The target is the plasmid stability protein of Candidatus Scalindua japonica: MSKVLTIRLPEDIESKIRIKARLKHRSVSEQIKKYIYEAMISEENPDLPLRFIRETLEAKAEIEAGLGTEYEFGTIK

The starting binder is a nanobody, numbered sequentially along its chain: QVQLAESGGGLVQPGGSLRLSCSASGGTFDRLIMGWYRQAPGKQRELVASIGPAYATKTNYADSVKGRFTISRDNVEKRVYLEMNNLKPEDTAVYYCNAITIISNYWGQGTQVTVSS

All structures and outcomes here are computed predictions, so experiments might tell a different story.

Problem: If I introduce p.Arg31Glu + p.Lys58Val into the binder, does predicted binding go down?

Solution: No, it goes up, and this design becomes the parent sequence. In CDR2, Val58 gives up lysine's salt bridge to target Glu55 but still touches that residue and adds target Phe52, a natural partner for a nonpolar side chain. In CDR1, Arg31 has no steady partner, whereas Glu31 grazes the oppositely charged target Lys60. Either replacement could be responsible.

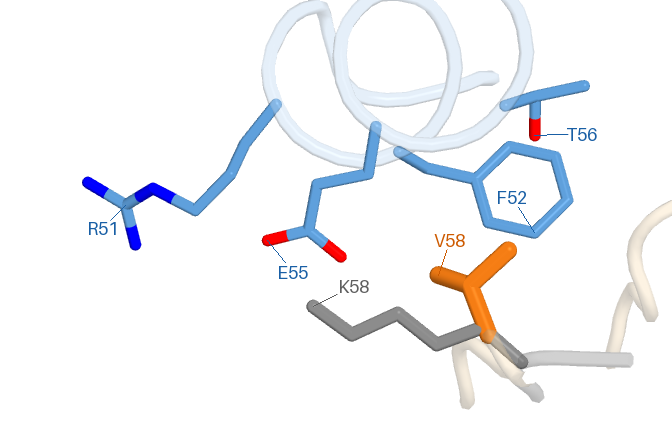
Close-up of p.Lys58Val, with the old side chain gray, the new one orange, and target Arg51, Phe52, Glu55 and Thr56 blue. In every panel, a dashed line is a polar contact in that particular model; the description keeps to bonds found in a majority of the models.

Problem: Will p.Ile100Met + p.Ile102Val let the binder engage the target more strongly?

Solution: No, less strongly, by prediction. In CDR3, Met100 keeps isoleucine's contact with target Asn45 and adds target Leu48, while Val102 meets target Tyr37, Met40 and Ile41 just as Ile102 does. These contacts leave the decline unexplained.

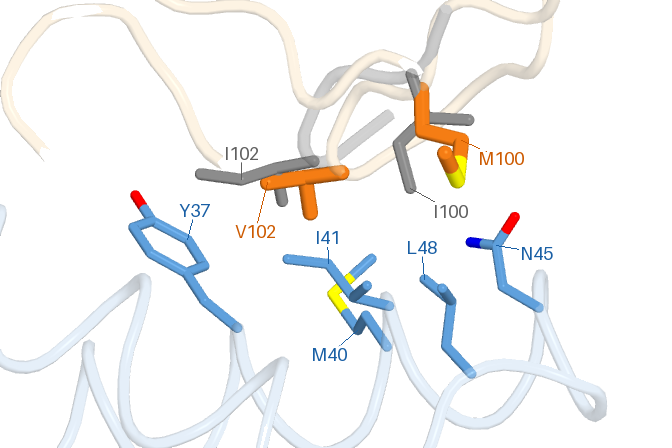
The replacements p.Ile100Met + p.Ile102Val beside target Tyr37, Met40, Ile41, Asn45 and Leu48.

Problem: Is p.Glu31Tyr + p.Thr59Phe + p.Ile102Phe tolerated without loss of affinity?

Solution: No, predicted affinity is lost. Tyr31 trades a light touch on target Lys60 for target Phe73, and Phe59 in CDR2 stays peripheral, like the threonine before it. Phe102 loses target Met40, and binder Ile100 leaves target Asn45, so a ring may fit poorly at 102.

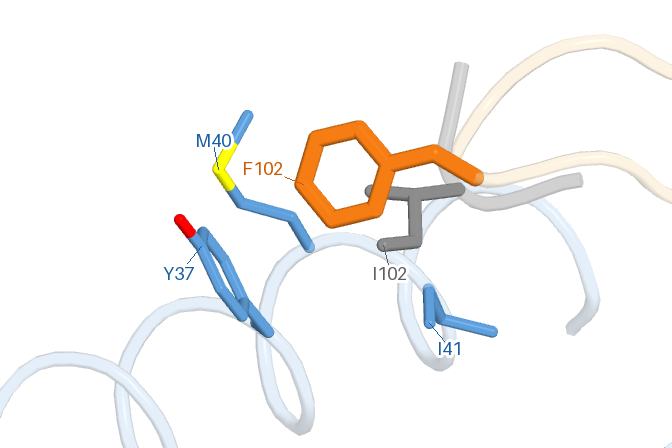
The replacement p.Ile102Phe near target Tyr37, Met40 and Ile41, with the old binder laid onto the new pose.

Problem: Is binding impaired by p.Glu31Met + p.Ile33Pro + p.Ile102Phe?

Solution: Yes, predicted binding is severely impaired. The binder cannot be placed reliably, so its new contacts are unknown. In the parent sequence, Ile33 of CDR1 rests on target Phe52 and Thr56. Proline might distort that stretch of backbone, but the other replacements may share the blame.

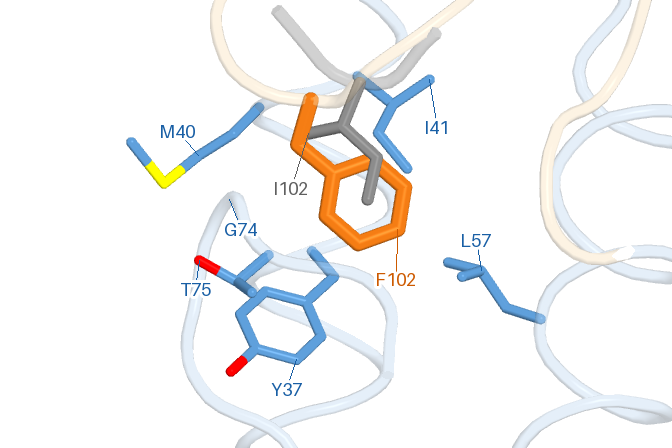
The replacement p.Ile102Phe, with target residues including Tyr37, Met40 and Ile41.

Problem: Following p.Tyr55Asp + p.Ala56Trp, how does the binder compare with the parent sequence?

Solution: It is predicted to bind worse. Tyr55 in CDR2 lies across target Ala59, Lys60 and Ile63, whereas the short, charged Asp55 finds no lasting partner. Trp56 presses on target Ala59, which alanine only brushes, but apparently cannot make up for the missing tyrosine.

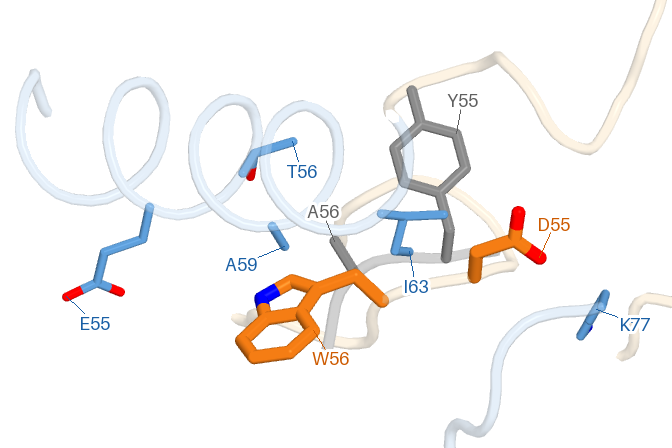
The replacements p.Tyr55Asp + p.Ala56Trp near target Thr56, Ala59 and Ile63, with the old binder laid onto the new pose.

Problem: So if I introduce p.Pro53Thr + p.Ala56Ser + p.Ile102Val, does predicted binding go down?

Solution: No, it goes up, and all three replacements join the parent sequence. In CDR2, Thr53 keeps proline's contact with target Thr56, and Ser56 settles against that same residue, which alanine only grazes. Val102 retains target Tyr37, Met40 and Ile41, while binder Tyr55 loses target Ala59. Small polar side chains plausibly suit the target threonine, though no replacement is tested alone. In this model, binder Glu31 also forms a salt bridge with target Lys60.

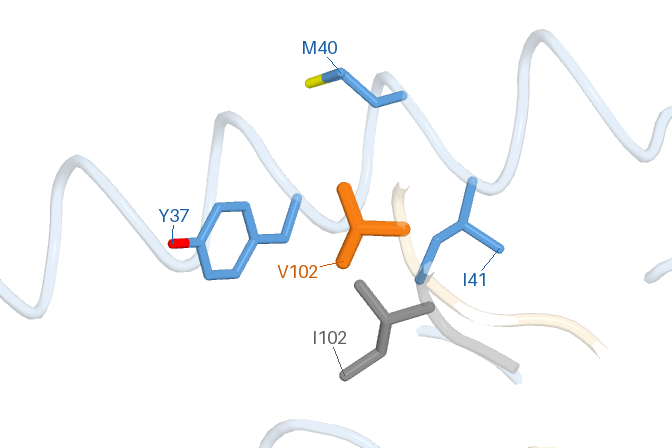
The replacement p.Ile102Val beside target Tyr37, Met40 and Ile41.

Problem: Will p.Ser50Ile + p.Val58His + p.Asn105Thr let the binder engage the target more strongly?

Solution: No, less strongly in the model. In CDR2, Ile50 adds target Leu48 to serine's contact with target Phe52, and His58 gains a hydrogen bond to target Glu55 but loses target Thr56. Thr105 in CDR3 preserves the hydrogen bond to target Asn45. However, binder Thr53 leaves target Thr56 and binder Asn60 leaves target Phe52, suggesting that the added bulk displaces neighbours.

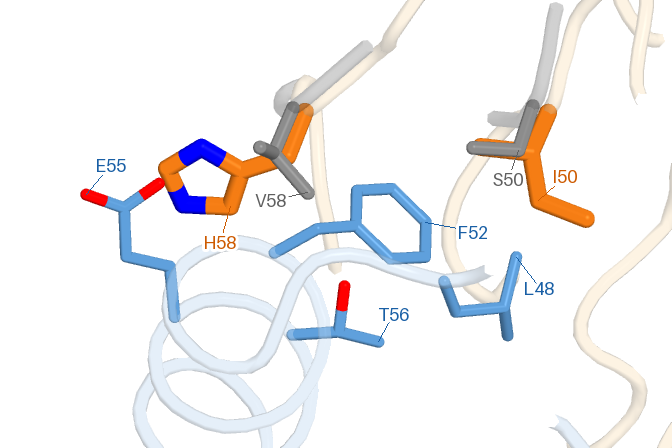
The replacements p.Ser50Ile + p.Val58His beside target Leu48, Phe52, Glu55 and Thr56.

Problem: Is p.Thr28Asp + p.Val58Lys tolerated without loss of affinity?

Solution: Yes, predicted affinity is about unchanged, and the parent sequence stays. Neither residue at CDR1 position 28 holds on to the target. Lys58 keeps valine's contacts with target Phe52 and Glu55 but drops target Thr56. Its long hydrocarbon stem may stand in for valine, which cautions against crediting the earlier gain to Val58 alone.

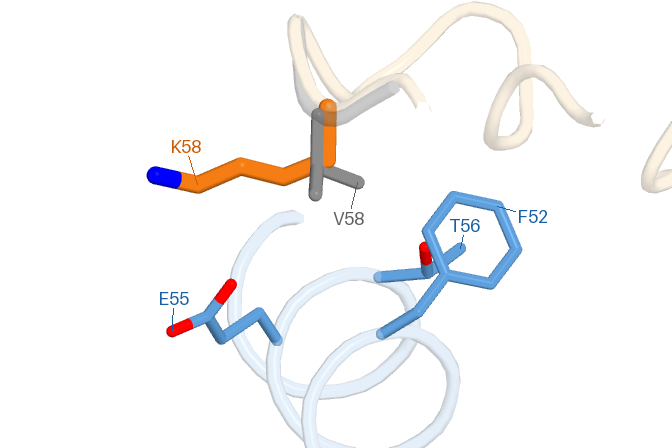
The replacement p.Val58Lys beside target Phe52, Glu55 and Thr56.

Problem: Is binding impaired by p.Ser56Tyr + p.Ile100Leu?

Solution: Yes, computed binding is greatly impaired. Tyr56 meets target Glu55 and Ala59 instead of target Thr56, Leu100 switches from target Asn45 to target Ile41, and binder Tyr55 loses target Lys60. The large ring may not fit where serine sits, although the CDR3 change could matter too.

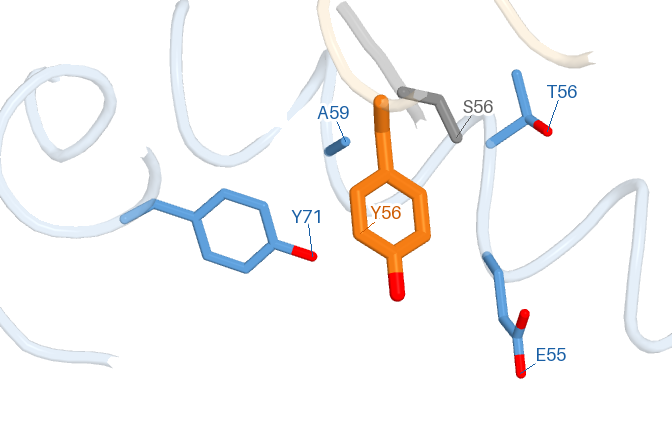
The replacement p.Ser56Tyr beside target Glu55, Thr56, Ala59 and Tyr71.

Problem: Following p.Gly52His + p.Tyr55Gln, how does the binder compare with the parent sequence?

Solution: It is predicted to bind far worse. Gly52 in CDR2 hardly reaches the target, whereas His52 meets target Thr56 and Ala59 and hydrogen-bonds to the former's backbone. Gln55 keeps target Ile63 but exchanges target Lys60 for Tyr71. The binder shifts, pulling its Thr53 and Val58 off target Thr56 and its Val102 off target Ile41. Glycine may be what allows a close approach.

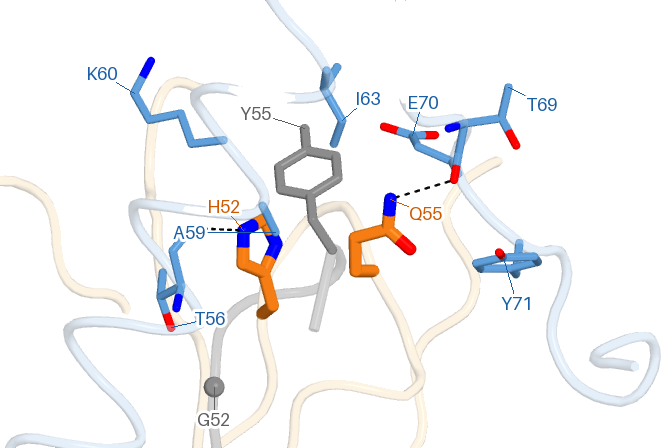
The replacements p.Gly52His + p.Tyr55Gln near target Thr56, Ala59, Lys60, Ile63 and Tyr71.

Problem: So if I introduce p.Gly52Val + p.Thr59Val, does predicted binding go down?

Solution: Yes, it drops sharply. Binder position 59 remains marginal, but Val52 presses on target Phe52 and Thr56, and the pose moves again. Binder Leu32 reaches target Lys60 as binder Glu31 and Tyr55 lose it, and binder Thr53 leaves target Thr56. A side chain at binder position 52 seems to act as a wedge.

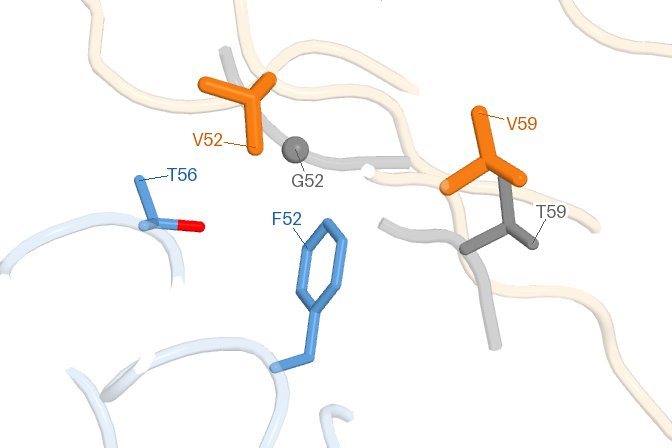
The replacements p.Gly52Val + p.Thr59Val beside target Phe52 and Thr56.

Problem: Will p.Glu31Trp + p.Val102Ala let the binder engage the target more strongly?

Solution: No, far less strongly, by prediction. Trp31 lies against target Lys60 and Glu64 but cannot form glutamate's salt bridge. Ala102 keeps target Tyr37 yet falls short of target Met40 and Ile41. Binder Tyr55 also loses target Lys60, and binder Val58 loses target Thr56. Both the lost charge pair and the thinner hydrophobic packing may contribute.

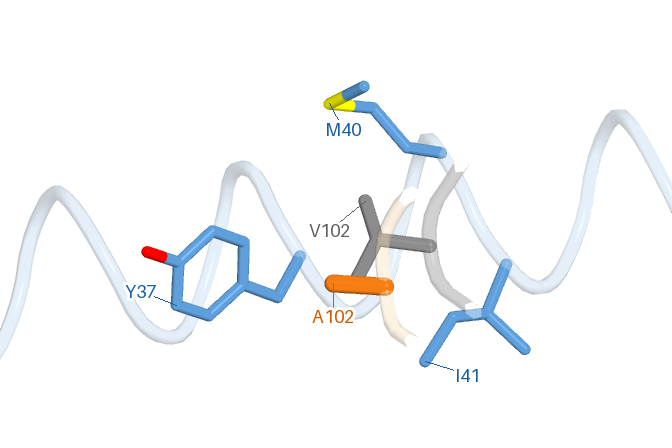
The replacement p.Val102Ala beside target Tyr37, Met40 and Ile41.

Problem: Is p.Ile33Pro + p.Tyr55Phe tolerated without loss of affinity?

Solution: No, much predicted affinity is lost. Pro33 retains target Phe52 and Thr56, while Phe55 keeps target Ile63 but loses target Lys60. Elsewhere in the binder, the Glu31 salt bridge breaks, Thr53 leaves target Thr56, and Ile100 moves from target Asn45 to Leu48. Such scattered changes could reflect proline's constraint on the backbone.

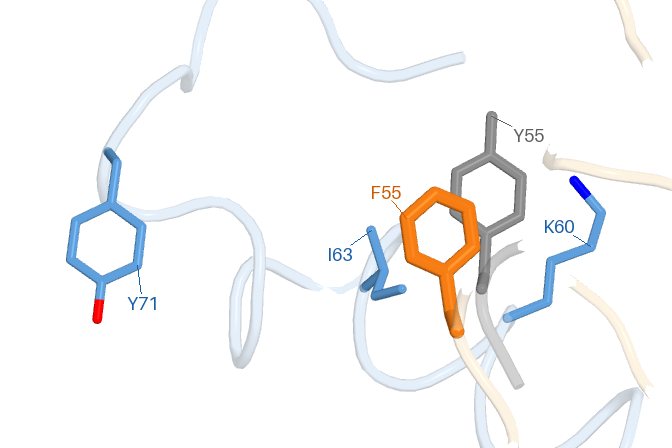
The replacement p.Tyr55Phe beside target Lys60, Ile63 and Tyr71.

Problem: Is binding impaired by p.Ile51Ala + p.Tyr55Leu + p.Val58Trp?

Solution: Yes, modelled binding is impaired. Leu55 keeps tyrosine's partners, and Trp58 exchanges target Thr56 for Arg51. CDR2 position 51 only skims target Phe52 either way, though shrinking it might loosen the nanobody's own packing. The contacts single out no cause.

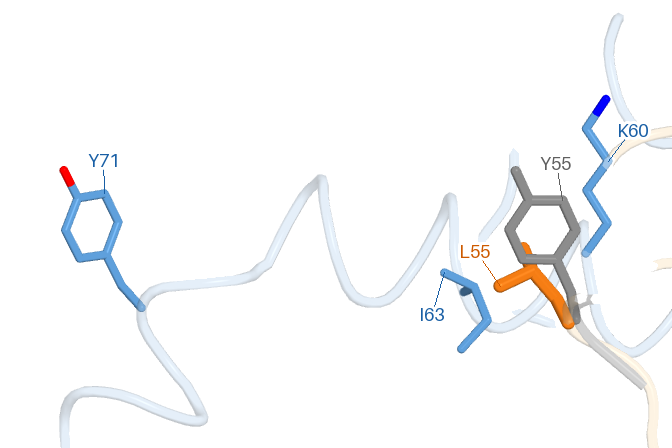
The replacement p.Tyr55Leu beside target Lys60, Ile63 and Tyr71.

Problem: Following p.Tyr55Lys + p.Val102Ile, how does the binder compare with the parent sequence?

Solution: It is expected to bind worse. Ile102 covers the same target patch as valine. Lys55 holds target Ile63 but loses target Lys60, perhaps because like charges repel, and binder Val58 slips off target Thr56.

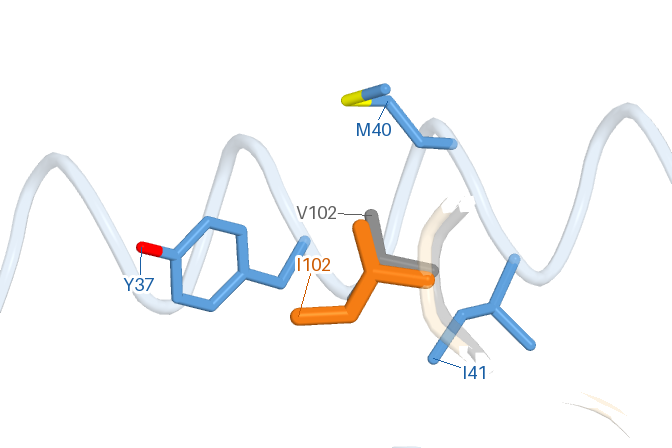
The replacement p.Val102Ile beside target Tyr37, Met40 and Ile41.

Problem: So if I introduce p.Tyr55Arg + p.Ile100Tyr, does predicted binding go down?

Solution: Yes, it drops steeply. Arg55, also positive, likewise keeps target Ile63 and loses target Lys60. Tyr100 still meets target Asn45, but binder Thr53 and Val58 both leave target Thr56. Repulsion at binder position 55 and bulk at 100 are each plausible causes.

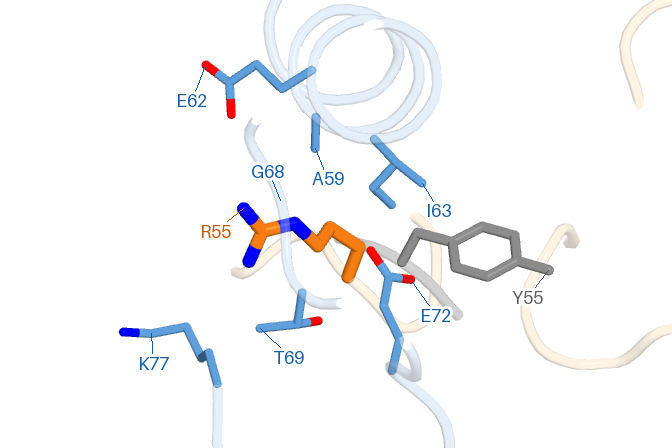
The replacement p.Tyr55Arg, with target residues including Ala59, Glu62 and Ile63.

Problem: Will p.Tyr55Phe + p.Ser56Asp let the binder engage the target more strongly?

Solution: No, the model has it engaging less strongly. Phe55 again keeps target Ile63 without target Lys60, hinting that tyrosine's hydroxyl helps position the ring. Asp56 meets target Ala59 instead of target Thr56, which binder Thr53 also loses, so a charge may suit this spot less well than serine.

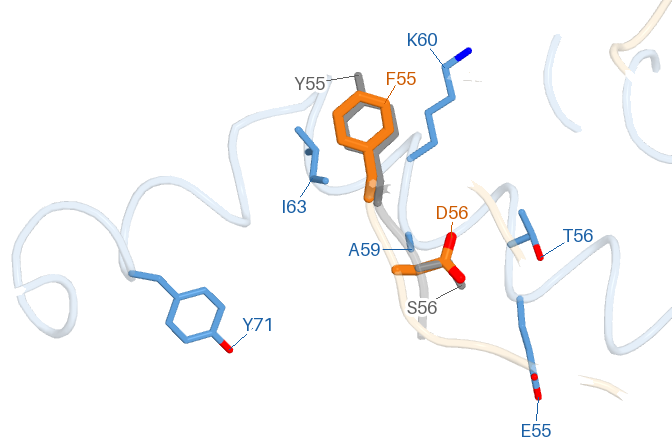
The replacements p.Tyr55Phe + p.Ser56Asp near target Thr56, Ala59, Lys60 and Ile63.

Problem: Is p.Ser56Val + p.Asn105Leu tolerated without loss of affinity?

Solution: No, predicted affinity falls a long way. Val56 keeps target Thr56 and adds target Ala59, but binder Tyr55 loses target Lys60. Leu105 only brushes target Asn45, and its nonpolar side chain cannot supply asparagine's hydrogen bond, which is probably part of the cost.

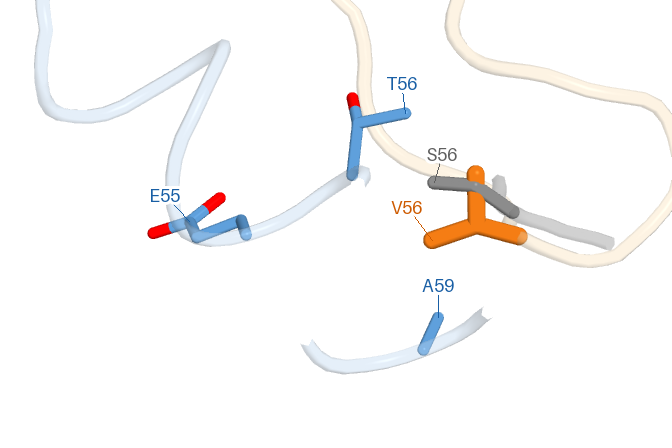
The replacement p.Ser56Val beside target Glu55, Thr56 and Ala59.

The best design overall carries p.Arg31Glu + p.Pro53Thr + p.Ala56Ser + p.Lys58Val + p.Ile102Val: QVQLAESGGGLVQPGGSLRLSCSASGGTFDELIMGWYRQAPGKQRELVASIGTAYSTVTNYADSVKGRFTISRDNVEKRVYLEMNNLKPEDTAVYYCNAITVISNYWGQGTQVTVSS

It is predicted to bind far better than the starting nanobody, with moderate confidence in the modelled interface.

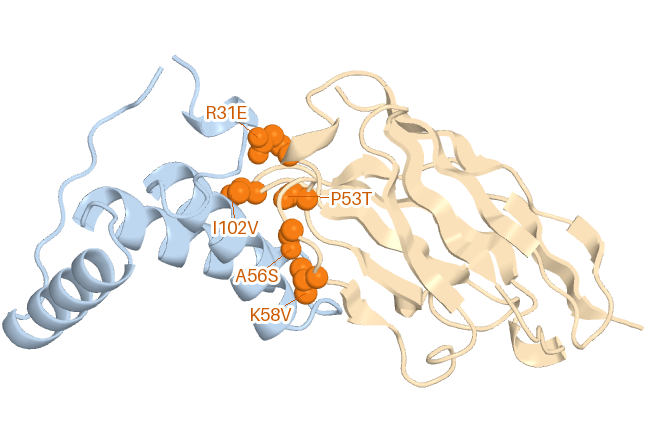
The whole final complex, with the target pale blue, the binder pale orange, and side chains that differ from the start as orange spheres.

So what does this target want from a binder? Every design changes several residues together, so the preferences at single positions are inferences.

Along the target helix from Phe52 to Ile63, the predictions favor a close fit. Binder Ile33 and Val58 provide compact nonpolar cover for target Phe52 and Thr56, though lysine also appears acceptable at 58. Small hydroxyl-bearing side chains complete the fit, with binder Ser50 on target Phe52 and binder Thr53 and Ser56 on target Thr56, while binder Gly52 leaves room. Farther along, binder Glu31 pairs with the charge of target Lys60, and binder Tyr55 spans target Lys60 and Ile63.

In CDR3, the predictions favor a medium-sized branched hydrophobe such as Val102 against target Tyr37, Met40 and Ile41, with binder Ile100 and a hydrogen-bonding residue such as Asn105 at target Asn45. The framework takes part too, with its Leu47 on target Asp47 and Leu48 and its Asn60 on target Pro49 and Phe52.

The predictions disfavor binders with a side chain at 52, proline at 33, a substitute for Glu31 or Tyr55, a large ring at 56, alanine or phenylalanine at 102, or leucine at 105. Above all, they favor keeping the contacts with target Asn45, Thr56 and Lys60 together over gaining a new contact at their expense.